# Minibinder changes against an SMI1/KNR4 family protein

The target was an SMI1/KNR4 family protein from Burkholderiales.

Target sequence: MRARPILEHCAVPSEREVHTLEEAAGCSLPSDMRAWLAIVGFCNVDDDLSFRPEWFRRIDQGQLKGALLFAQDTLGNFYGHVPADGSIVFFSRAEPAFAVLASSFRDFLECLESRQFKVMEWVESLTLAPYDWQAD

Starting minibinder sequence: SSEDLEFVIRLMIRLLRRYPGDEIYRDLLFLFEELRENGVKSPEEAWKKFKRRFSGSKNYKKAKRIFERFRRALEVL

A model of the two together, with the target as the first chain:
């Protein structure tokens, strides 16, 4: 059986739902991220990357404090947006470790697309840096 | 902007390519590839080309629903 097409299955959030999410997170979403949600909604991309409203929370401690998390992979690691420079990071809370994936959300999507949405293979190729809980 | 239009067109192409056996997705993919190759300059021009390709198609309503996601993304940007 074929997987259902992403452009038909996932609910696209209303403007009100986006505003509610921004209020809860305490920050605005980047416009390219809002454009992405307008296309695909809150859904899993492939089987590996989950975009859900409950992921949209800010890191509360350490080197990336204030970064807006927006997705989680199948190993429970997170993907976040750094407001200061727009970069996209991979964050493993348990290890703890991180890596910079892209210079913007748009660039993140382009990188992901060039890798056929195989986020786990991308992350496996990264050199991770230790996460400093005391650097905030 | 022209940069925003190009971004969303490329994004649609990548997403549509993931379902190559779907007739509607394949037809839409041909449209978005044409938009990219011809350097389409506005959402209105893109809409005109959509209507020309899908006018009279049994799949018009579903294809339009998918095309509207492209338009809404541009409105956000």

All structures and binding outcomes described here came from computation, not from experiment.

## F7M and A73E

In the starting design, the initial reference, binder F7 in helix 1 packed against target R106 and L109, and A73 in helix 4 against target A35 and I39. Variant F7M/A73E was predicted to behave as a severely compromised binder and was not retained. It could not be placed reliably on the target. A charge against nonpolar A35 and I39 may have been costly, although neither change was tested alone.

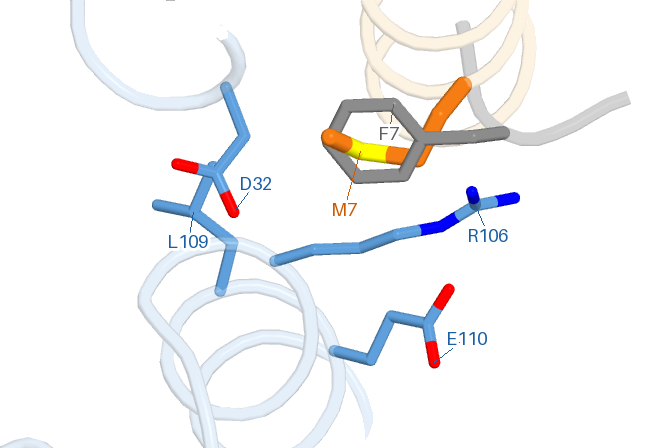
F7M near target D32, R106 and L109, with the old side chain in gray, the new one in orange and target residues in blue. Only one of the repeated predictions is pictured each time, with dashes for its possible hydrogen bonds; the text goes by what most predictions agree on, which may be fewer bonds.

## D4Y and L15W

In binder helix 1, D4 formed a salt bridge with target R106, and L15 lay against target L7 and V40. D4Y with L15W greatly weakened predicted binding, and the reference stood. No dependable binding arrangement emerged. Loss of the charge pair, crowding by tryptophan or both could have been responsible.

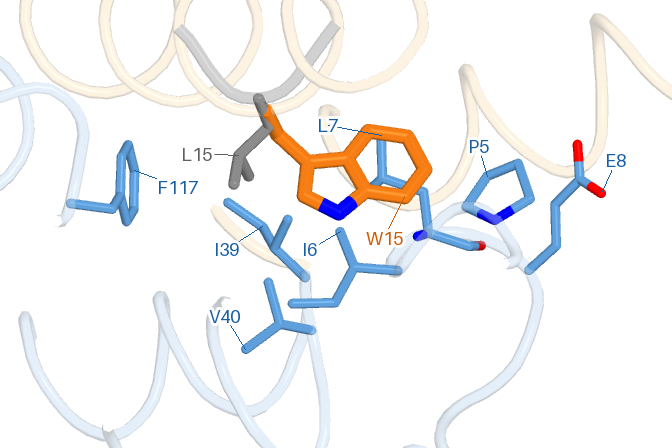
L15W near target L7, I39 and V40, with the variant superimposed on the earlier design's pose.

## R69V

Binder R69 in helix 4 hydrogen-bonded to the backbone of target L7, C10 and I39 and packed against L7 and I39. Under R69V, interaction with the target was predicted to be strongly disfavoured, and the candidate was dropped. Valine touched only I39, and binder R18 lost its salt bridge to target D46. This pose probably relied on the arginine's hydrogen bonds, which a valine side chain cannot supply.

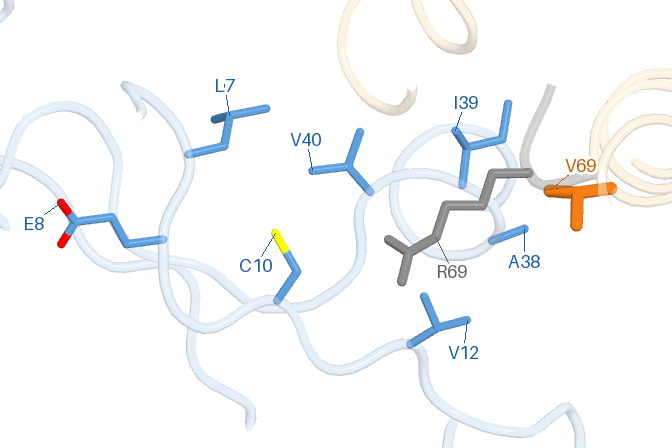
R69V near target L7, C10 and I39.

## L11F

Binder L11 in helix 1 rested on target W36 and I39. Variant L11F was modelled as a much poorer binder and was rejected. The ring kept W36 and reached target L109 and F117 but left I39, while binder K62 lost its salt bridge to target E8. Phenylalanine may have been too bulky to sit where leucine did.

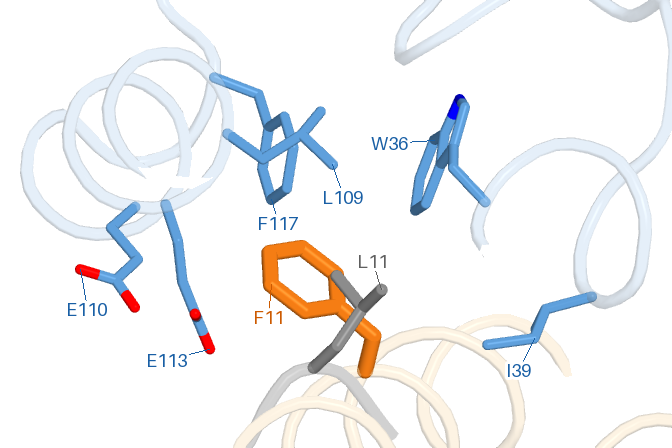
L11F near target W36, I39, L109 and F117.

## R14L and D22S

Binder R14 in helix 1 formed a salt bridge with target E113, while loop residue D22 sat near the like charge of target E8. R14L with D22S improved predicted binding, and this candidate became the reference. L14 packed against target E113 and F117, binder R10 took over the salt bridge, and S22 only grazed E8. Added nonpolar contact and relief of charge repulsion could each have helped, offsetting the loss of binder Y19's hydrogen bonds to the target backbone.

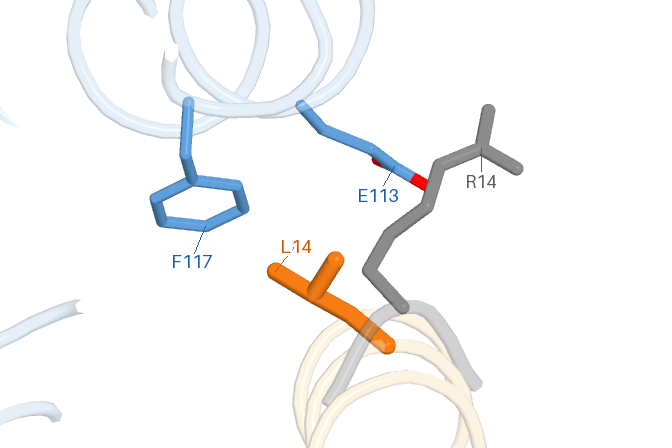
R14L near target E113 and F117.

## F7L and R69K

Binder F7 still contacted target R106 and L109, and R69 still bonded to the backbone of target L7, C10 and I39. Under F7L/R69K, the modelled interaction was disfavoured, so neither change was kept. The leucine touched target D32 and R106 but not L109, the lysine missed the C10 hydrogen bond, and binder D4 lost its salt bridge. Either replacement may have fitted this pose less completely than the original residue.

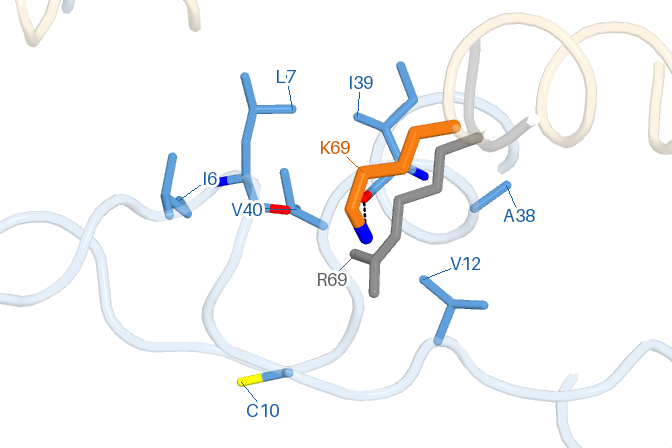
R69K near target L7, C10 and I39.

## R69N and V76A

In binder helix 4, R69 held the same backbone hydrogen bonds, and V76 touched target R34. Variant R69N/V76A was predicted to be an improved binder and replaced the reference. A76 kept the R34 contact, whereas N69 merely brushed target A38 and I39. The pose shifted, bringing binder L14 onto target L7 and W36 and binder L15 onto target I39. This nonpolar packing plausibly made the arginine dispensable, though the two changes were not separated.

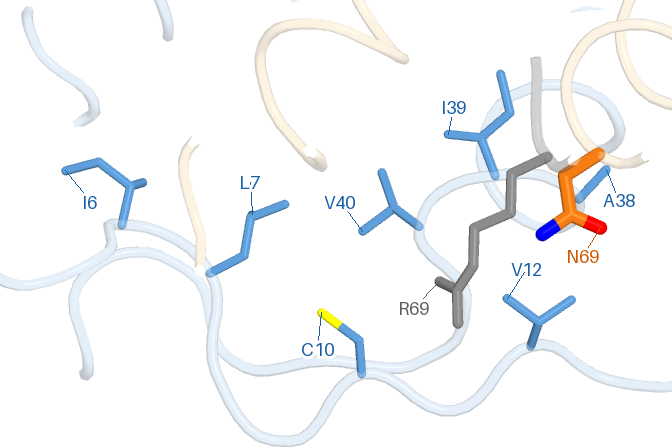
R69N near target L7, C10, A38 and I39.

## F7Y and L15F

Binder F7 now lay against target D32, R106 and L109, and L15 against target I39. F7Y with L15F had little effect on predicted binding, and the reference was unchanged. Tyrosine preserved the packing and hydrogen-bonded to the D32 backbone, while F15 covered I39 and target V40. Both sites apparently accommodated these rings, but the added contacts brought no net benefit.

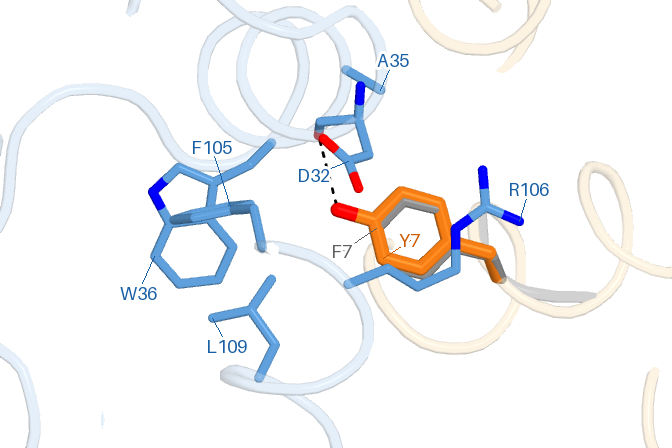
F7Y near target D32, R106 and L109.

## L77P

The binder's C-terminal L77 packed against target S31, D32 and A35. Under L77P, interaction was computed to be strongly disfavoured, and the change was discarded. Proline gave up those contacts and touched target R34 instead. Its short ring probably could not cover the same surface, and its constrained backbone may have added to the cost.

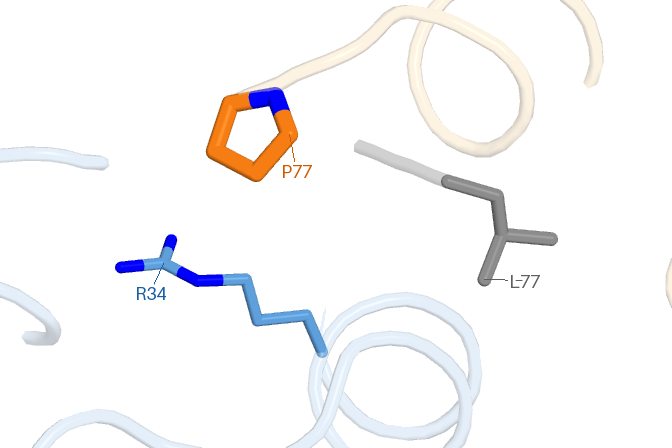
L77P near target R34, with the old binder superimposed on the new pose.

## M12W and R18Y

In binder helix 1, M12 contacted target I39 and R18 contacted target C10. Variant M12W/R18Y was expected to be a weaker binder and was not adopted. W12 stayed on I39, while Y18 packed against target I6, L7 and F117 and made a backbone-to-backbone hydrogen bond with L7. These gains did not explain the decline, although the bulk of either ring may have contributed.

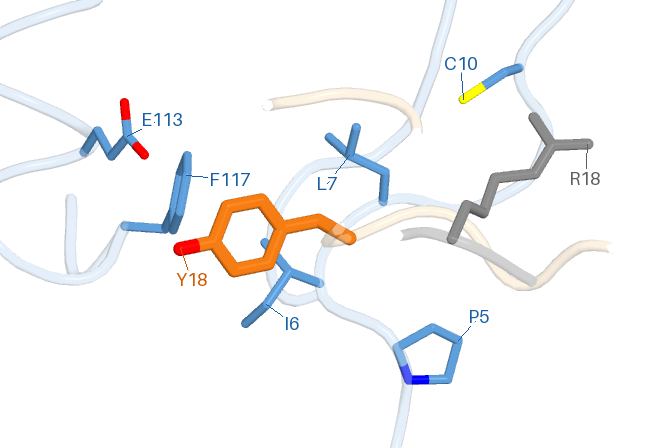
R18Y near target I6, L7, C10 and F117.

## M12F

Binder M12, which touched target I39, was next changed alone. M12F weakened predicted binding, so methionine stayed. Phenylalanine kept the I39 contact, and binder R72 gained hydrogen bonds to the backbone of target P13 and S14. The contacts offered no clear cause, but this result and the M12W candidate suggested that flexible methionine suited the site better than a rigid ring.

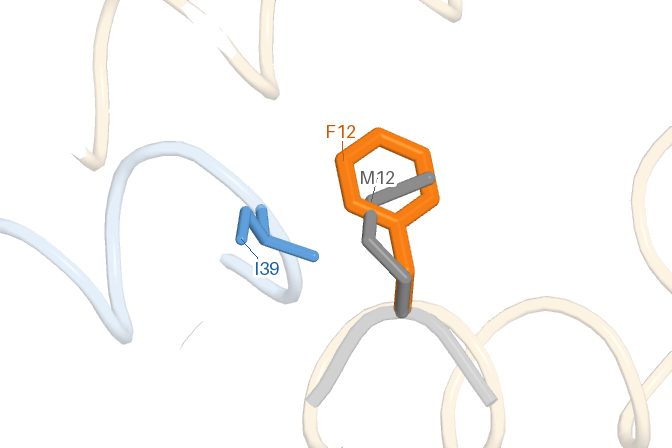
M12F near target I39.

## D4W and P20F

Binder D4 paired with target R106, and loop residue P20 made only glancing contact with target R2. Under D4W/P20F, the predicted interaction was heavily disfavoured, and the reference held. W4 packed against target S31, D32 and A35, while F20 found no stable partner. As with D4Y, losing the salt bridge was a possible cause, but removing proline could also have disturbed the loop.

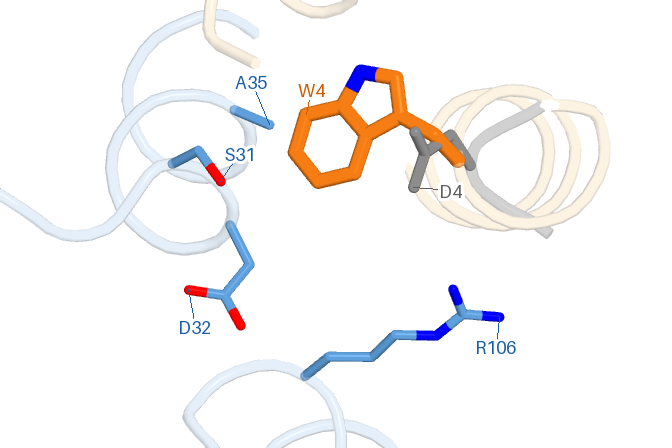
D4W near target S31, D32, A35 and R106.

## R18S

Binder R18, at the end of helix 1, packed against target C10. Variant R18S behaved as an improved binder in the predictions and became the reference. Serine contacted target L7 and hydrogen-bonded to its backbone. Binder L15 and Y19 both gained contact with C10, with Y19 also bonding to its backbone. A small residue probably let these neighbours settle against the target loop in a way that arginine and tyrosine had not.

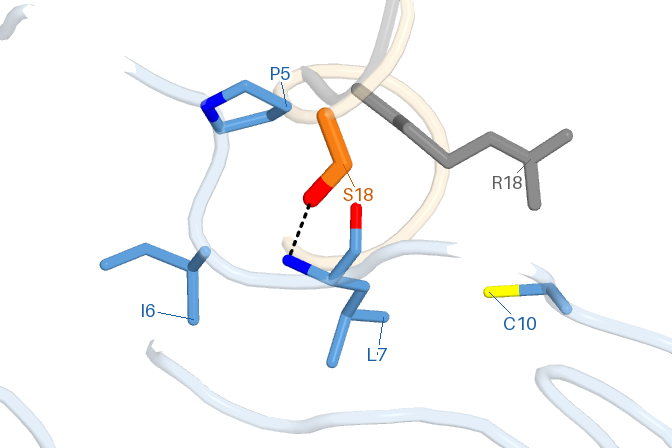
R18S near target L7 and C10.

## L77K

Binder L77 again lay on target S31, D32 and A35. L77K reduced predicted binding and was set aside. Lysine made no persistent target contact, even though leucine had lain beside the acidic D32. As with proline, the likely cost was the loss of leucine's nonpolar packing.

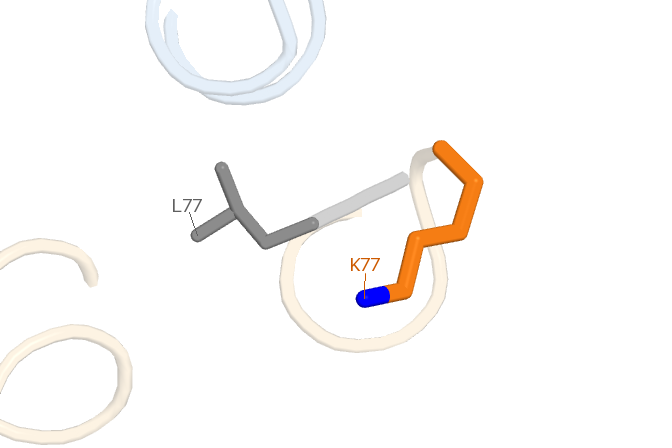
L77K, with the old binder superimposed on the new pose and no target residue near enough to draw.

## V8A

Binder V8 in helix 1 touched target I39. Under V8A, the modelled interaction was essentially unaffected, and valine was retained. Alanine scarcely reached I39. The contact was probably peripheral, since binder L11, M12 and L15 also covered that residue.

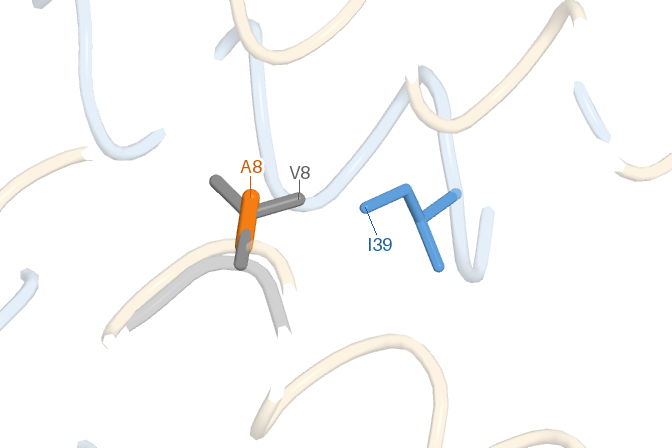
V8A near target I39.

## A76L and L77N

Binder A76 contacted target R34, and L77 contacted target S31, D32 and A35. Variant A76L/L77N was predicted to be a compromised binder and was not carried forward. L76 touched only R34, and N77 only S31. Reduced packing at position 77 was consistent with the proline and lysine results, although a cost from A76L could not be excluded.

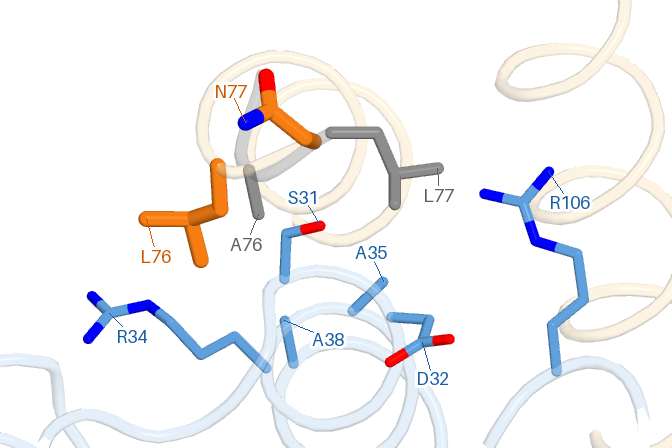
A76L and L77N near target S31, D32, R34 and A35.

## L11I

Binder L11 packed against target W36 and I39. L11I left predicted binding about the same, and leucine was kept. Isoleucine preserved both contacts, though binder V8 lost contact with I39 and binder Y19 lost its hydrogen bond to target C10. Unlike phenylalanine, an aliphatic residue of leucine's size appeared to fit.

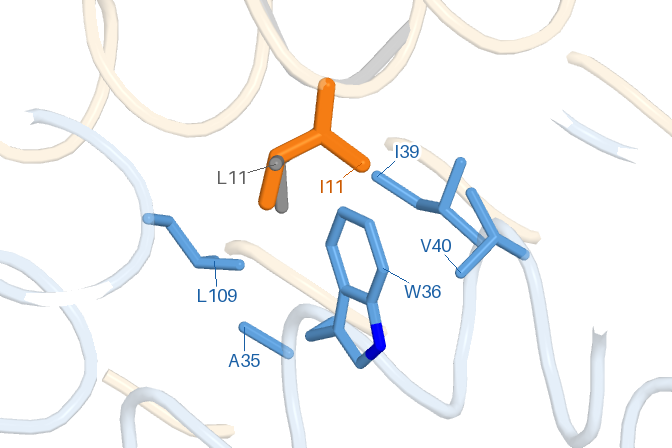
L11I near target W36 and I39.

## The design carrying R14L, R18S, D22S, R69N and V76A

The R18S candidate was the best overall. It had a confidently modelled interface and was predicted to bind far better than the starting design.

Final sequence: SSEDLEFVIRLMILLLRSYPGSEIYRDLLFLFEELRENGVKSPEEAWKKFKRRFSGSKNYKKAKRIFENFRRALEAL

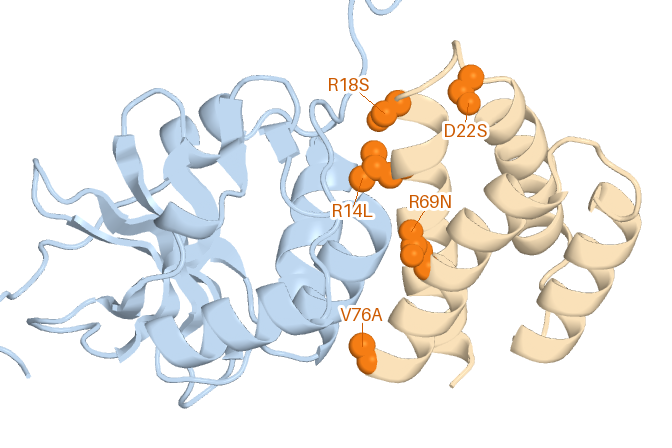
The final complex, with the target in pale blue, the binder in pale orange and side chains differing from the start as orange spheres.

## What the predictions favoured

The predictions favoured a nonpolar face on binder helix 1, with L11, M12, L14 and L15 covering the surface formed by target L7, W36, I39, V40 and F117. Position 11 suited leucine or isoleucine, and position 12 methionine. Aromatic residues at 7 and 15 were tolerated, as was alanine at 8.

Around this core, the preferred design paired binder D4 with target R106 and binder R10 with target E113. A small serine at 18 and the adjacent Y19 bonded to the backbone of target L7 and C10. Farther along the binder, A73 fitted against target A35 and I39, and leucine outperformed every replacement at 77. Replacing R69 was favourable only as asparagine, together with V76A and a shifted pose.

The predictions argued against rings at binder positions 11 and 12 and against proline or polar residues at 77. Evidence from paired changes, and therefore less certain, also argued against aromatics at 4, a charge at 73 and an acidic residue at 22 near target E8.